# Fitting a minibinder to a bacterial PhoH-like protein

Let's begin on the surface our binder covers. The target, a bacterial PhoH-like protein, offers a patch of helices and neighboring strands, where aromatic and aliphatic side chains lie among charged ones. A 64-residue minibinder lays two helices across it. Every structure and binding change here is a computational prediction rather than an experimental observation.

The target: MILTHRGRRVAPKTRNQKAYTDAIRNHQVVFGVGPAGTGKTYLAVALAVDALNRGEVNRIILTRPAVEAGESLGFLPGDVMAKVDPYFRPLYDALYEMIDPAKFGGHLERGTIEVAPLAFMRGRTLNDAFVILDEAQNTSPQQMKMFLTRLGFGSKMVITGDATQVDLPRGQGSGLDDAQRTLSGVDGVAFVRLKRDDIVRSDLVMRIVDAYEQAGDPSGAS

The starting binder: MSLEEELREINRFLQRIYRRFMRRLAELAGRASPEELAEYVRQQAYLLRRLYEKLVEEVRRRNQ

Modelled complex:
């Protein structure tokens, strides 16, 4: 049983979420593909923290491909924070939900938890680590191959992405799409698809949505 | 134990984490593009800001 640092239960809430978490437990490399809000990154982070707490790995590494923010950054701290906040909030808020802030700070200080762009993985062998590559739709095939070949002893990789967010140049697939074609059927590698039906919302939000759907769908199909 | 003293302790803690980030950045200088190094800086800035916010929140909760 996995708990947030404030004691809330973390468990898969849909059939596909269960298949995803089971795949992560049973395979060294798992691809979780689906839209935002399906829990693909959140559940991976929860399982990474659980593995660290159980001593199954010595490190957590969270990585993603570098993306242009659309403008050059200055070195002024306040300006940097304003420009990057919306892009990073969902990934890192999962960490802060799972780990007491003081303990998380300690992990950052010691390097037990590392957050770094994908390029920082080059030339490394990642042993005894739970590694999460997020936003994988934004990798090239070469970047994905570079990442996957960093897999070391006692390690696990979870690759998350949203294939519907990729708008690639014609005739070019993302590293995520390329990996699905190339690695299909490879032992130790699993692919799990999460769908819009797997998006879990708060009980209040669901009640609001249900109320609007009932009011806006009088056709008798309801 | 005062709020000011607790904020100073948080700042010292964040400074230690910041020094580790800068050491890591220096180790990778010359092996990563300027764009990749800038992305690392952005990630660490976000982490430190959020950590500060969460630690201050905990201090205020304890004093209520």
């Amino acid at each position: 049983m996995i708990l947030t640092h404030r004691g809330r239960r973390v468990a898969p809430k849909t059939r596909n979420q269960k298949a995803y978490t089971d795949a992560i437990r049973n395979h060294q490399v798992v691809f979780g593909v689906g839209p935002a809000g399906t829990g693909k990154t959140y559940l991976a982070v929860a399982l990474a923290v659980d593995a660290l707490n159980r001593g199954e790995v010595n490190r957590i590494i969270l990585t993603r491909p570098a993306v242009e923010a659309g403008e050059s950054l200055g070195f002024l701290p306040g300006d940097v924070m304003a420009k990057v906040d919306p892009y990073f909030r969902p990934l890192y808020d999962a960490l802060y939900e799972m780990i007491d802030p003081a303990k998380f700070g300690g992990h950052l200080e010691r390097g037990t938890i590392e957050v770094a762009p994908l390029a920082f993985m080059r030339g490394r062998t990642l042993n005894d680590a739970f590694v999460i590559l997020d936003e994988a739709q934004n990798t090239s095939p070469q970047q994905m191959k570079m990442f996957l070949t960093r897999l070391g002893f006692g390690s696990k990789m979870v690759i998350t992405g949203d294939a519907t967010q990729v708008d690639l140049p014609r005739g070019q697939g993302s590293g995520l799409d390329d990996a699905q074609r190339t690695l299909s059927g490879v032992d130790g590698v699993a692919f799990v698809r999460l769908k819009r039906d797997d998006i879990v919302r708060s009980d209040l939000v669901m009640r609001i949505v249900d109320a609007y759907e009932q009011a806006g769908d009088p056709s008798g199909a309801s | 134990m005062s709020l000011e003293e607790e904020l100073r302790e948080i700042n010292r803690f964040l400074q230690r984490i910041y020094r580790r980030f800068m050491r890591r950045l220096a180790e990778l200088a010359g092996r990563a593009s300027p764009e990749e190094l800038a992305e690392y800086v952005r990630q660490q800035a976000y982490l430190l800001r959020r950590l500060y916010e969460k630690l201050v929140e905990e201090v205020r909760r304890r004093n209520q």

Each round makes one or more mutations in the working design, our best binder so far, and compares the result with it.

## Round 1: p.Phe13His

We start with p.Phe13His and get a poorer predicted binder. In the binder's first helix, Phe13 rests against target Gly105 and Gly106. Histidine hydrogen bonds to both backbones and to target Glu109, but packs against only Gly105, and binder Arg42 loses target Val84. Perhaps the new bonds don't repay the cost of taking polar groups out of water. We keep phenylalanine.

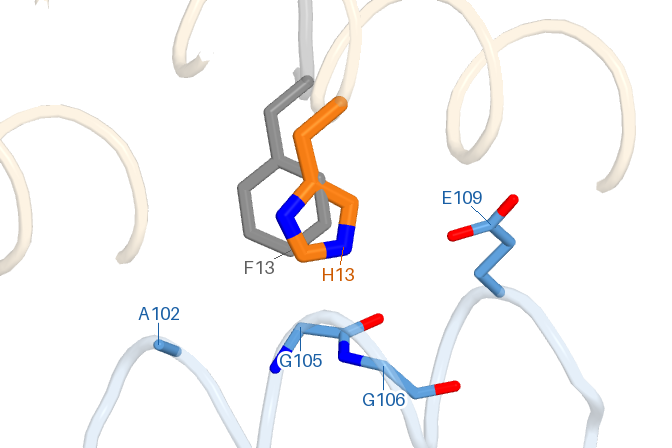
Here is p.Phe13His near target Gly105, Gly106 and Glu109, with the old side chain gray, the new one orange and target residues blue. The close-ups each come from a single predicted structure, whose polar contacts are dashed; the description keeps to bonds found in a majority of the models.

## Round 2: p.Tyr46Arg and p.Leu51Tyr

With p.Tyr46Arg and p.Leu51Tyr, the design is far less likely to bind, by the model. In the binder's second helix, Tyr46 lies against target Asp85, Phe88, Arg89 and Tyr92, while Leu51 meets target Tyr96, Pro101 and Gly105. The variant cannot be placed reliably, so lost aromatic packing and crowding are only guesses. Neither mutation stays.

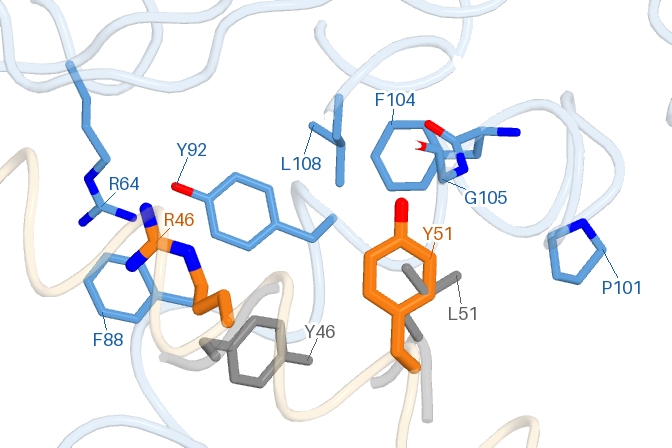
Overlaid on the earlier pose, p.Tyr46Arg and p.Leu51Tyr appear with target Phe88, Tyr92 and Pro101.

## Round 3: p.Gln43Glu

Next, p.Gln43Glu gives a much poorer predicted binder. Binder Gln43 sits against target Phe88, Val115, Ala116 and Pro117. Glutamate has nearly the same shape but carries a charge, which may be hard to accommodate in this version of the interface. We have no dependable structure to check that against, and glutamine stays.

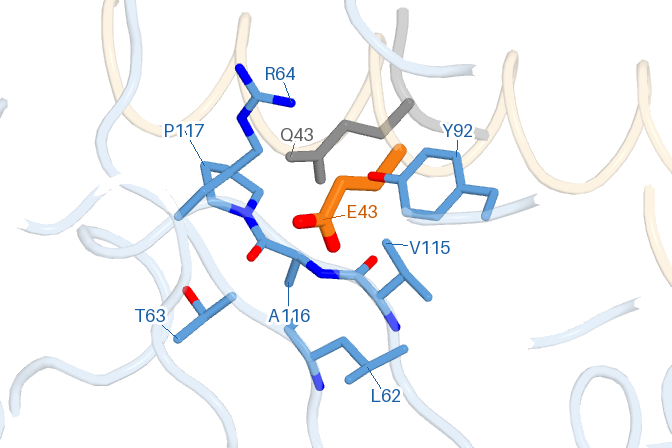
We see p.Gln43Glu laid onto the earlier pose, near target Arg64, Tyr92 and Val115.

## Round 4: p.Phe13Tyr and p.Glu36Tyr

Pairing p.Phe13Tyr with p.Glu36Tyr makes binding far less likely, by the model. One adds a hydroxyl to the ring covering target Gly105 and Gly106; the other puts a bulky ring where glutamate touches target Ala119. No convincing complex emerges, so we drop both without knowing which matters.

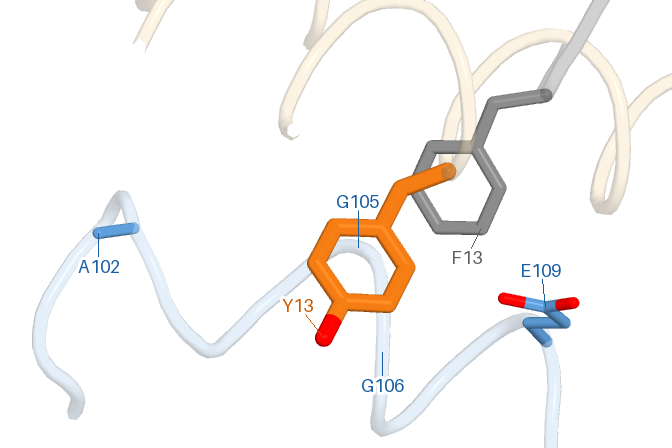
This view shows p.Phe13Tyr with target Gly105, Gly106 and Glu109.

## Round 5: p.Leu28Glu

Now p.Leu28Glu produces a far better predicted binder. Leucine and glutamate both lean on target Phe120, and elsewhere binder Arg42 loses target Val84, so the contacts don't explain the gain. A negative charge might suit a region that includes target Arg122 and Arg124, though no salt bridge from the new glutamate appears. This becomes the working design.

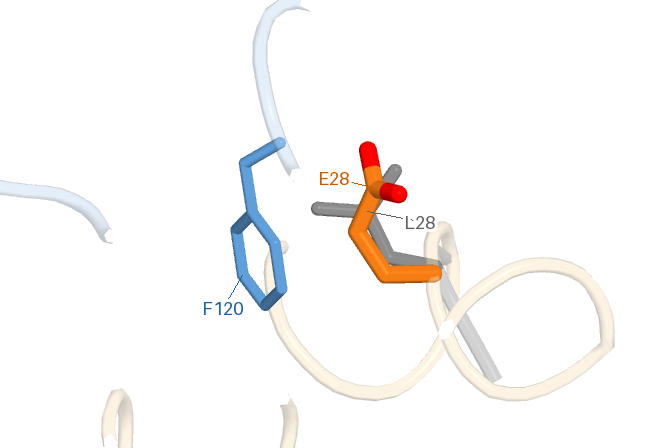
Here p.Leu28Glu sits beside target Phe120.

## Round 6: p.Glu39Phe and p.Gln43Met

Together, p.Glu39Phe and p.Gln43Met leave us with a much poorer predicted binder. Binder Glu39 and Gln43 both touch target Pro117, along with target Ala66 and Ala116 respectively. In the variant the binder sits differently, with both replacements against target Tyr92 and Phe104. The added hydrophobic surface may favor a competing arrangement. We discard the pair.

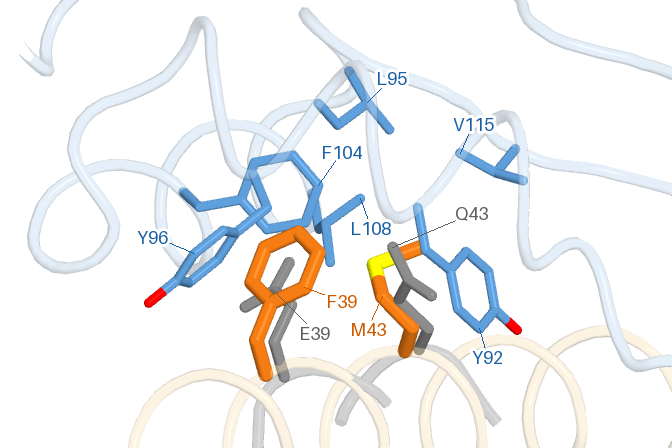
With the old binder laid onto the new pose, p.Gln43Met and p.Glu39Phe appear near target Tyr92, Tyr96 and Phe104.

## Round 7: p.Arg42Leu and p.Gln43Glu

Combine p.Arg42Leu with p.Gln43Glu, and the design is more likely to bind, by the model. Binder Arg42 only grazes target Val67, whereas leucine finds hydrophobic partners in target Val80 and Met81. Binder position 43 trades target Ala116 and Pro117 for Phe88 and Val115, adding a salt bridge to target Arg64 and a hydrogen bond to target Tyr92.

Remember that this same glutamate fares badly in round 3. Removing the neighboring binder arginine may free it to pair with the target's, but binder Glu28 is now present too, so we can't isolate the cause. Both mutations go forward.

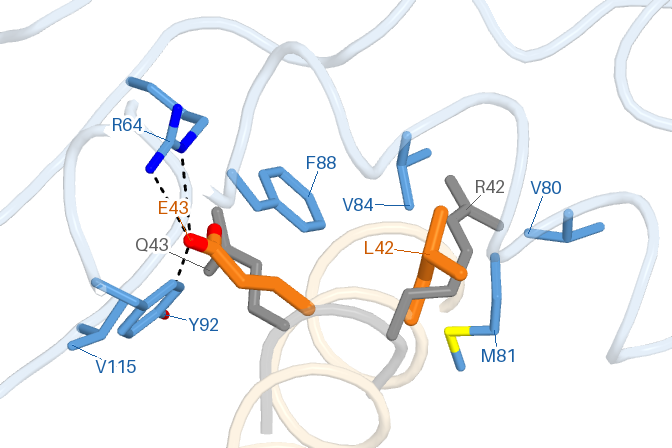
Target Arg64, Val80, Met81 and Tyr92 are drawn around p.Gln43Glu and p.Arg42Leu.

## Round 8: p.Glu58Gln

After p.Glu58Gln, predicted binding is about the same. Binder Glu58 forms a salt bridge with target Arg6 but also lies near negatively charged target Asp100. Glutamine gives up the bridge, hydrogen bonds to that aspartate and touches target Pro101. The exchanges plausibly cancel, and we retain glutamate.

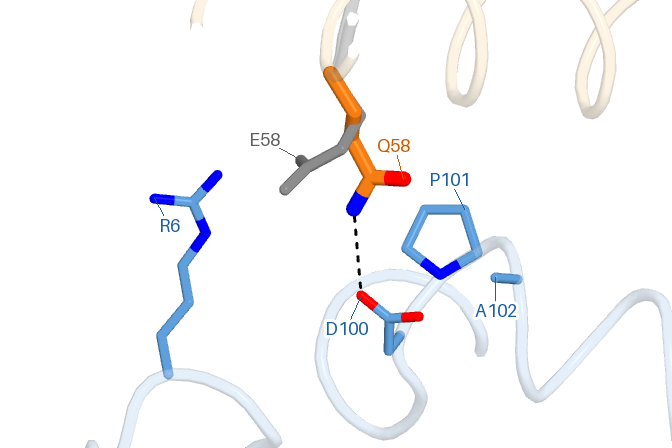
We see p.Glu58Gln with target Arg6, Asp100 and Pro101.

## Round 9: p.Arg61Phe

The p.Arg61Phe variant is about as likely to bind, by the model. It removes a positive charge near target Arg6, but phenylalanine finds no lasting partner, and binder Leu42 loses target Met81. That repulsion seems to cost little. The working design is unchanged.

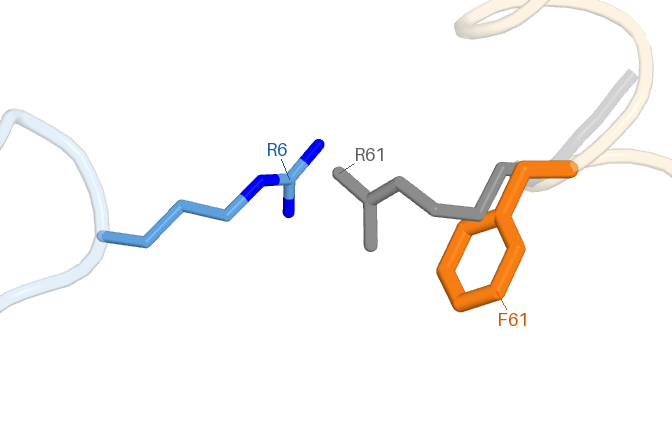
Here p.Arg61Phe is shown with target Arg6.

## Round 10: p.Arg20Val, p.Glu39Ala and p.Leu47Ile

The trio p.Arg20Val, p.Glu39Ala and p.Leu47Ile yields a better predicted binder. Binder Val20 still touches target Glu109, though arginine's hydrogen bonds to the target backbone are gone. Binder Ala39 keeps target Ala66, and binder Ile47 keeps target Tyr92 and Val115 while releasing Leu108.

Meanwhile, binder Phe21 regains target Leu108, and binder Glu43 settles against target Tyr92. Trimming long, flexible side chains may help their neighbors fit, but no single mutation can take the credit. We carry all three forward.

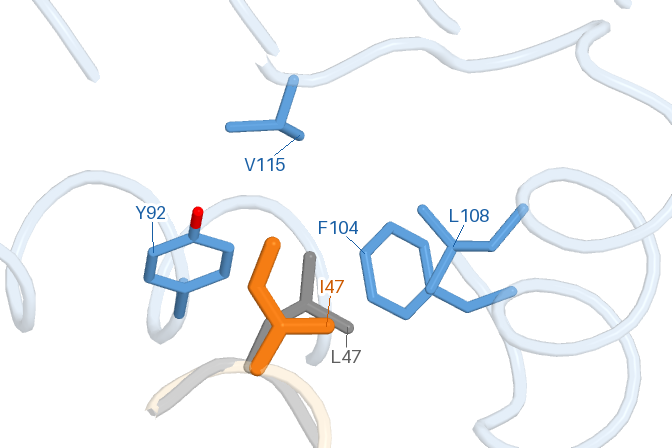
This view shows p.Leu47Ile among target Tyr92, Phe104, Leu108 and Val115.

## Round 11: p.Arg24Tyr

With p.Arg24Tyr, binding becomes much less likely, by the model. Binder Arg24 forms a salt bridge with target Glu114, rests on target Phe120 and hydrogen bonds to its backbone. Tyrosine cannot supply the charge pair, which may be the trouble, although the variant's placement is uncertain. Arginine stays.

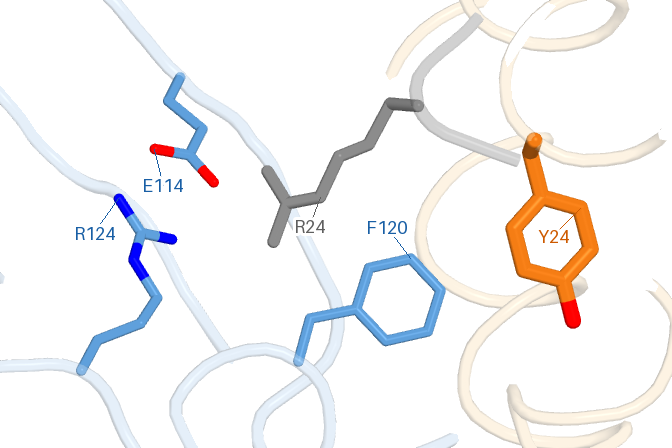
Laid onto the earlier pose, p.Arg24Tyr appears with target Glu114, Phe120 and Arg124.

## Round 12: p.Glu36Leu, p.Ile47Tyr and p.Leu55Pro

Making p.Glu36Leu, p.Ile47Tyr and p.Leu55Pro gives a far poorer predicted binder. Without a trustworthy complex, we have three suspects. Leucine can't keep the salt bridge to target Arg122, tyrosine may crowd target Tyr92 and Val115, and proline may disrupt the binder's helix where it meets target Pro101 and Ala102. We keep none.

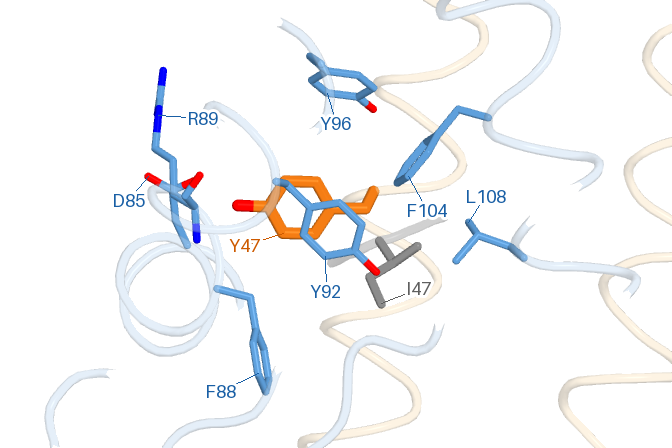
Here is p.Ile47Tyr among target Phe88, Tyr92, Tyr96 and Phe104.

## Round 13: p.Ile17Thr, p.Gln44Arg and p.Tyr46Phe

By the model, p.Ile17Thr, p.Gln44Arg and p.Tyr46Phe make the design far less likely to bind. Binder Ile17 covers target Gly105, Leu108 and Glu109. Binder Gln44 hydrogen bonds to the backbone of target Val115, and binder Tyr46 to target Asp85. Each replacement could disturb those contacts, but the variant's position is too uncertain to tell us. We set it aside.

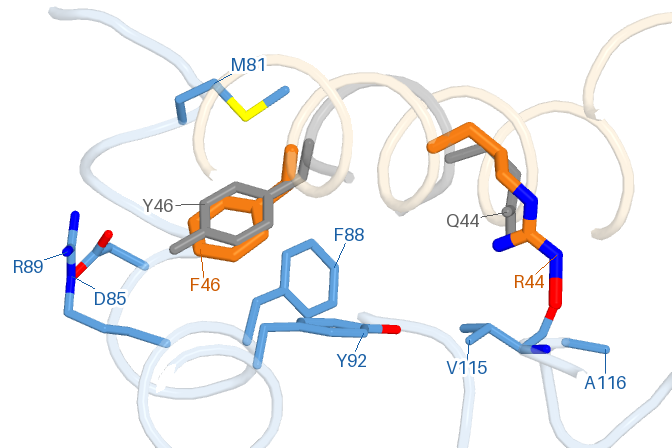
We see p.Tyr46Phe and p.Gln44Arg with target Asp85, Phe88 and Val115.

## Round 14: p.Tyr46Glu

On its own, p.Tyr46Glu makes a much poorer predicted binder. Binder Tyr46 spans target Met81, Asp85, Phe88 and Tyr92. Glutamate keeps only the packing against Phe88, and replaces the hydrogen bond to Asp85 with a meeting of negative charges. Binder positions 39, 42 and 43 also lose some packing. Repulsion and the missing ring probably both contribute, and tyrosine stays.

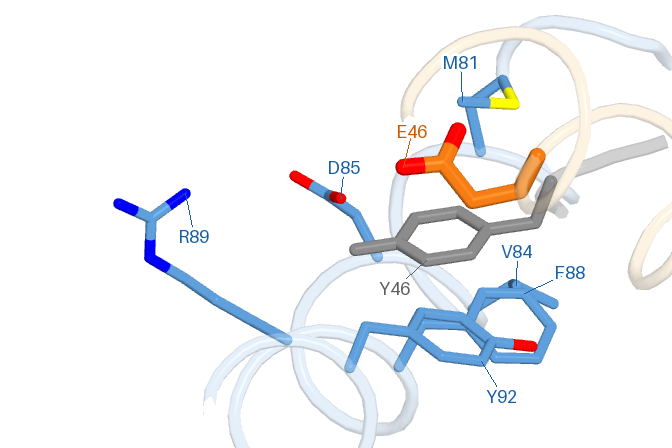
Target Met81, Asp85, Phe88 and Tyr92 surround p.Tyr46Glu.

## Round 15: p.Phe13Leu, p.Tyr46Met and p.Leu51Ile

Take p.Phe13Leu, p.Tyr46Met and p.Leu51Ile together, and binding is far less likely, by the model. Binder Leu13 no longer reaches target Gly106. Binder Met46 loses target Tyr92 and the hydrogen bond to Asp85, while binder Ile51 exchanges target Pro101 for Phe104. All three replacements are hydrophobic, which suggests that shape and specific bonding matter too. None is retained.

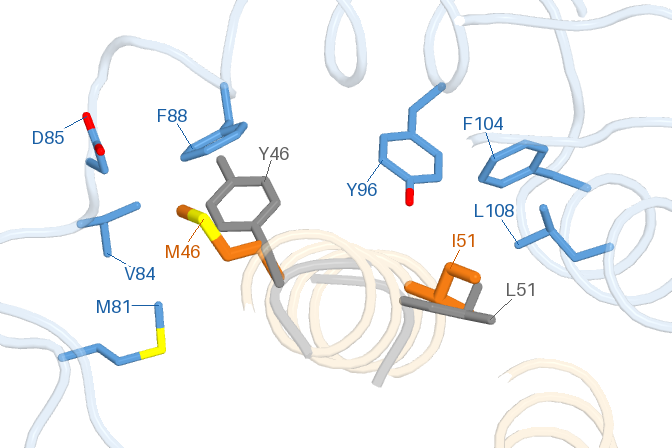
This view shows p.Tyr46Met and p.Leu51Ile with target Asp85, Phe88, Tyr96 and Phe104.

## Round 16: p.Arg31Asp and p.Glu36Ala

The pair p.Arg31Asp and p.Glu36Ala gives a comparable predicted binder. Arg31, in the binder's loop, hydrogen bonds to the backbone of target Arg122, and binder Glu36 pairs with that residue's charge. Both links disappear, so they seem dispensable, perhaps because water competes for them. We stay with the working design.

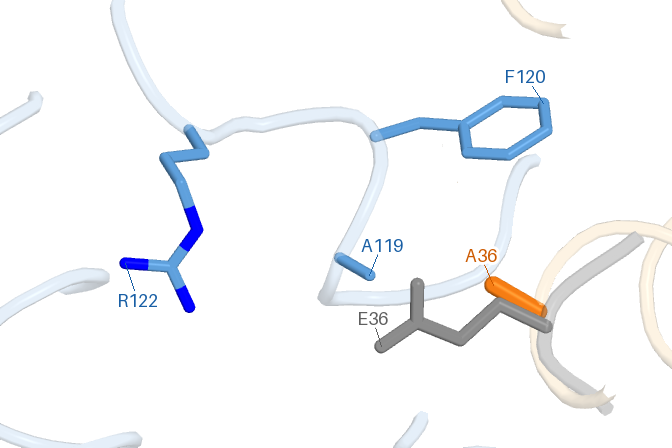
Here p.Glu36Ala appears with target Ala119, Phe120 and Arg122.

## Round 17: p.Arg24Trp, p.Leu37Ile and p.Tyr40Glu

From p.Arg24Trp, p.Leu37Ile and p.Tyr40Glu we get a far poorer predicted binder. All three original residues touch target Phe120, and binder Tyr40 also covers target Pro117. The variant has no reliable placement. Disturbing this cluster and losing the salt bridge to target Glu114 are both plausible causes. We drop all three.

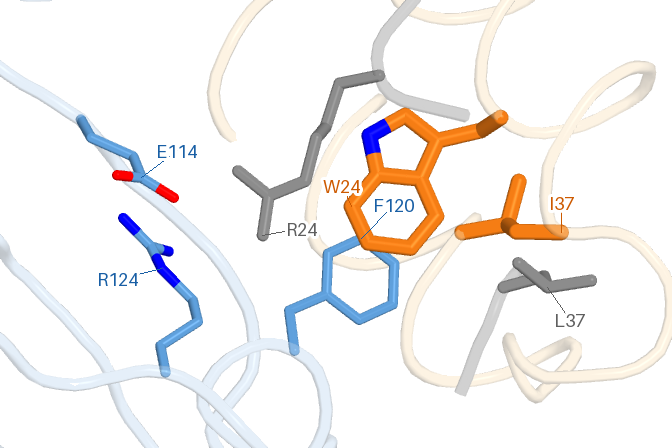
Overlaid on the earlier pose, p.Arg24Trp and p.Leu37Ile are shown with target Glu114, Phe120 and Arg124.

## Round 18: p.Lys54Ala

With p.Lys54Ala, the modelled likelihood of binding is essentially unchanged. Binder Lys54 lies along target Tyr96 and Pro101. Alanine keeps only the proline contact, and binder Phe21 loses target Leu108. The long side chain apparently adds little, but with no gain, lysine remains.

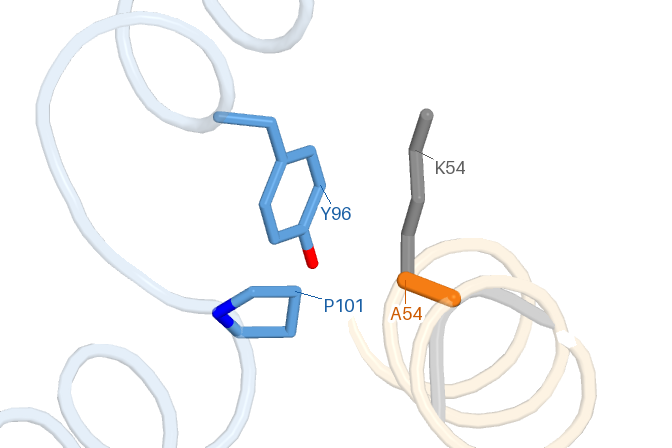
We see p.Lys54Ala beside target Tyr96 and Pro101.

## What this target wants

Our best design comes from round 10 and carries p.Arg20Val, p.Leu28Glu, p.Glu39Ala, p.Arg42Leu, p.Gln43Glu and p.Leu47Ile. It is a far better predicted binder than the start, with a confidently modelled interface.

Its sequence: MSLEEELREINRFLQRIYRVFMRRLAEEAGRASPEELAAYVLEQAYILRRLYEKLVEEVRRRNQ

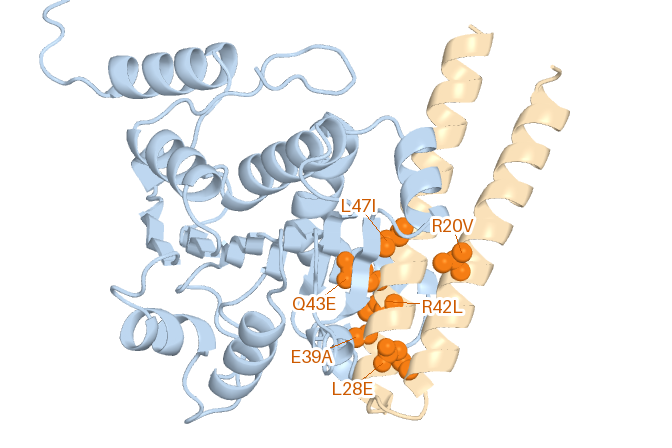
The whole complex shows the target in pale blue and the binder in pale orange, with side chains that differ from the start as orange spheres.

So what do the predictions favor? Along the binder's second helix, they favor fitted hydrophobic packing: Leu42 on target Val80 and Val84, Ile47 on target Tyr92 and Val115, and Leu51 on target Tyr96 and Pro101. Binder Tyr46 supplies both a ring and a hydrogen bond to target Asp85, and every variant replacing it fares far worse, though only one isolates it. On the binder's first helix, phenylalanine at 13 is preferred to histidine over the target's glycines.

They also favor well-placed charges: binder Arg24 opposite target Glu114, binder Glu28 beside target Phe120, and binder Glu43 opposite target Arg64, the last favored here only alongside binder Leu42 and Glu28. Small side chains suffice at binder positions 20 and 39, while 31, 36, 54, 58 and 61 each tolerate a substitution.

The predictions argue against an acid facing target Asp85, an aromatic replacement for binder Arg24, and large hydrophobic residues at binder positions 39 and 43 together. On this surface, they reward a side chain's fit with its neighbors more consistently than extra hydrogen bonds.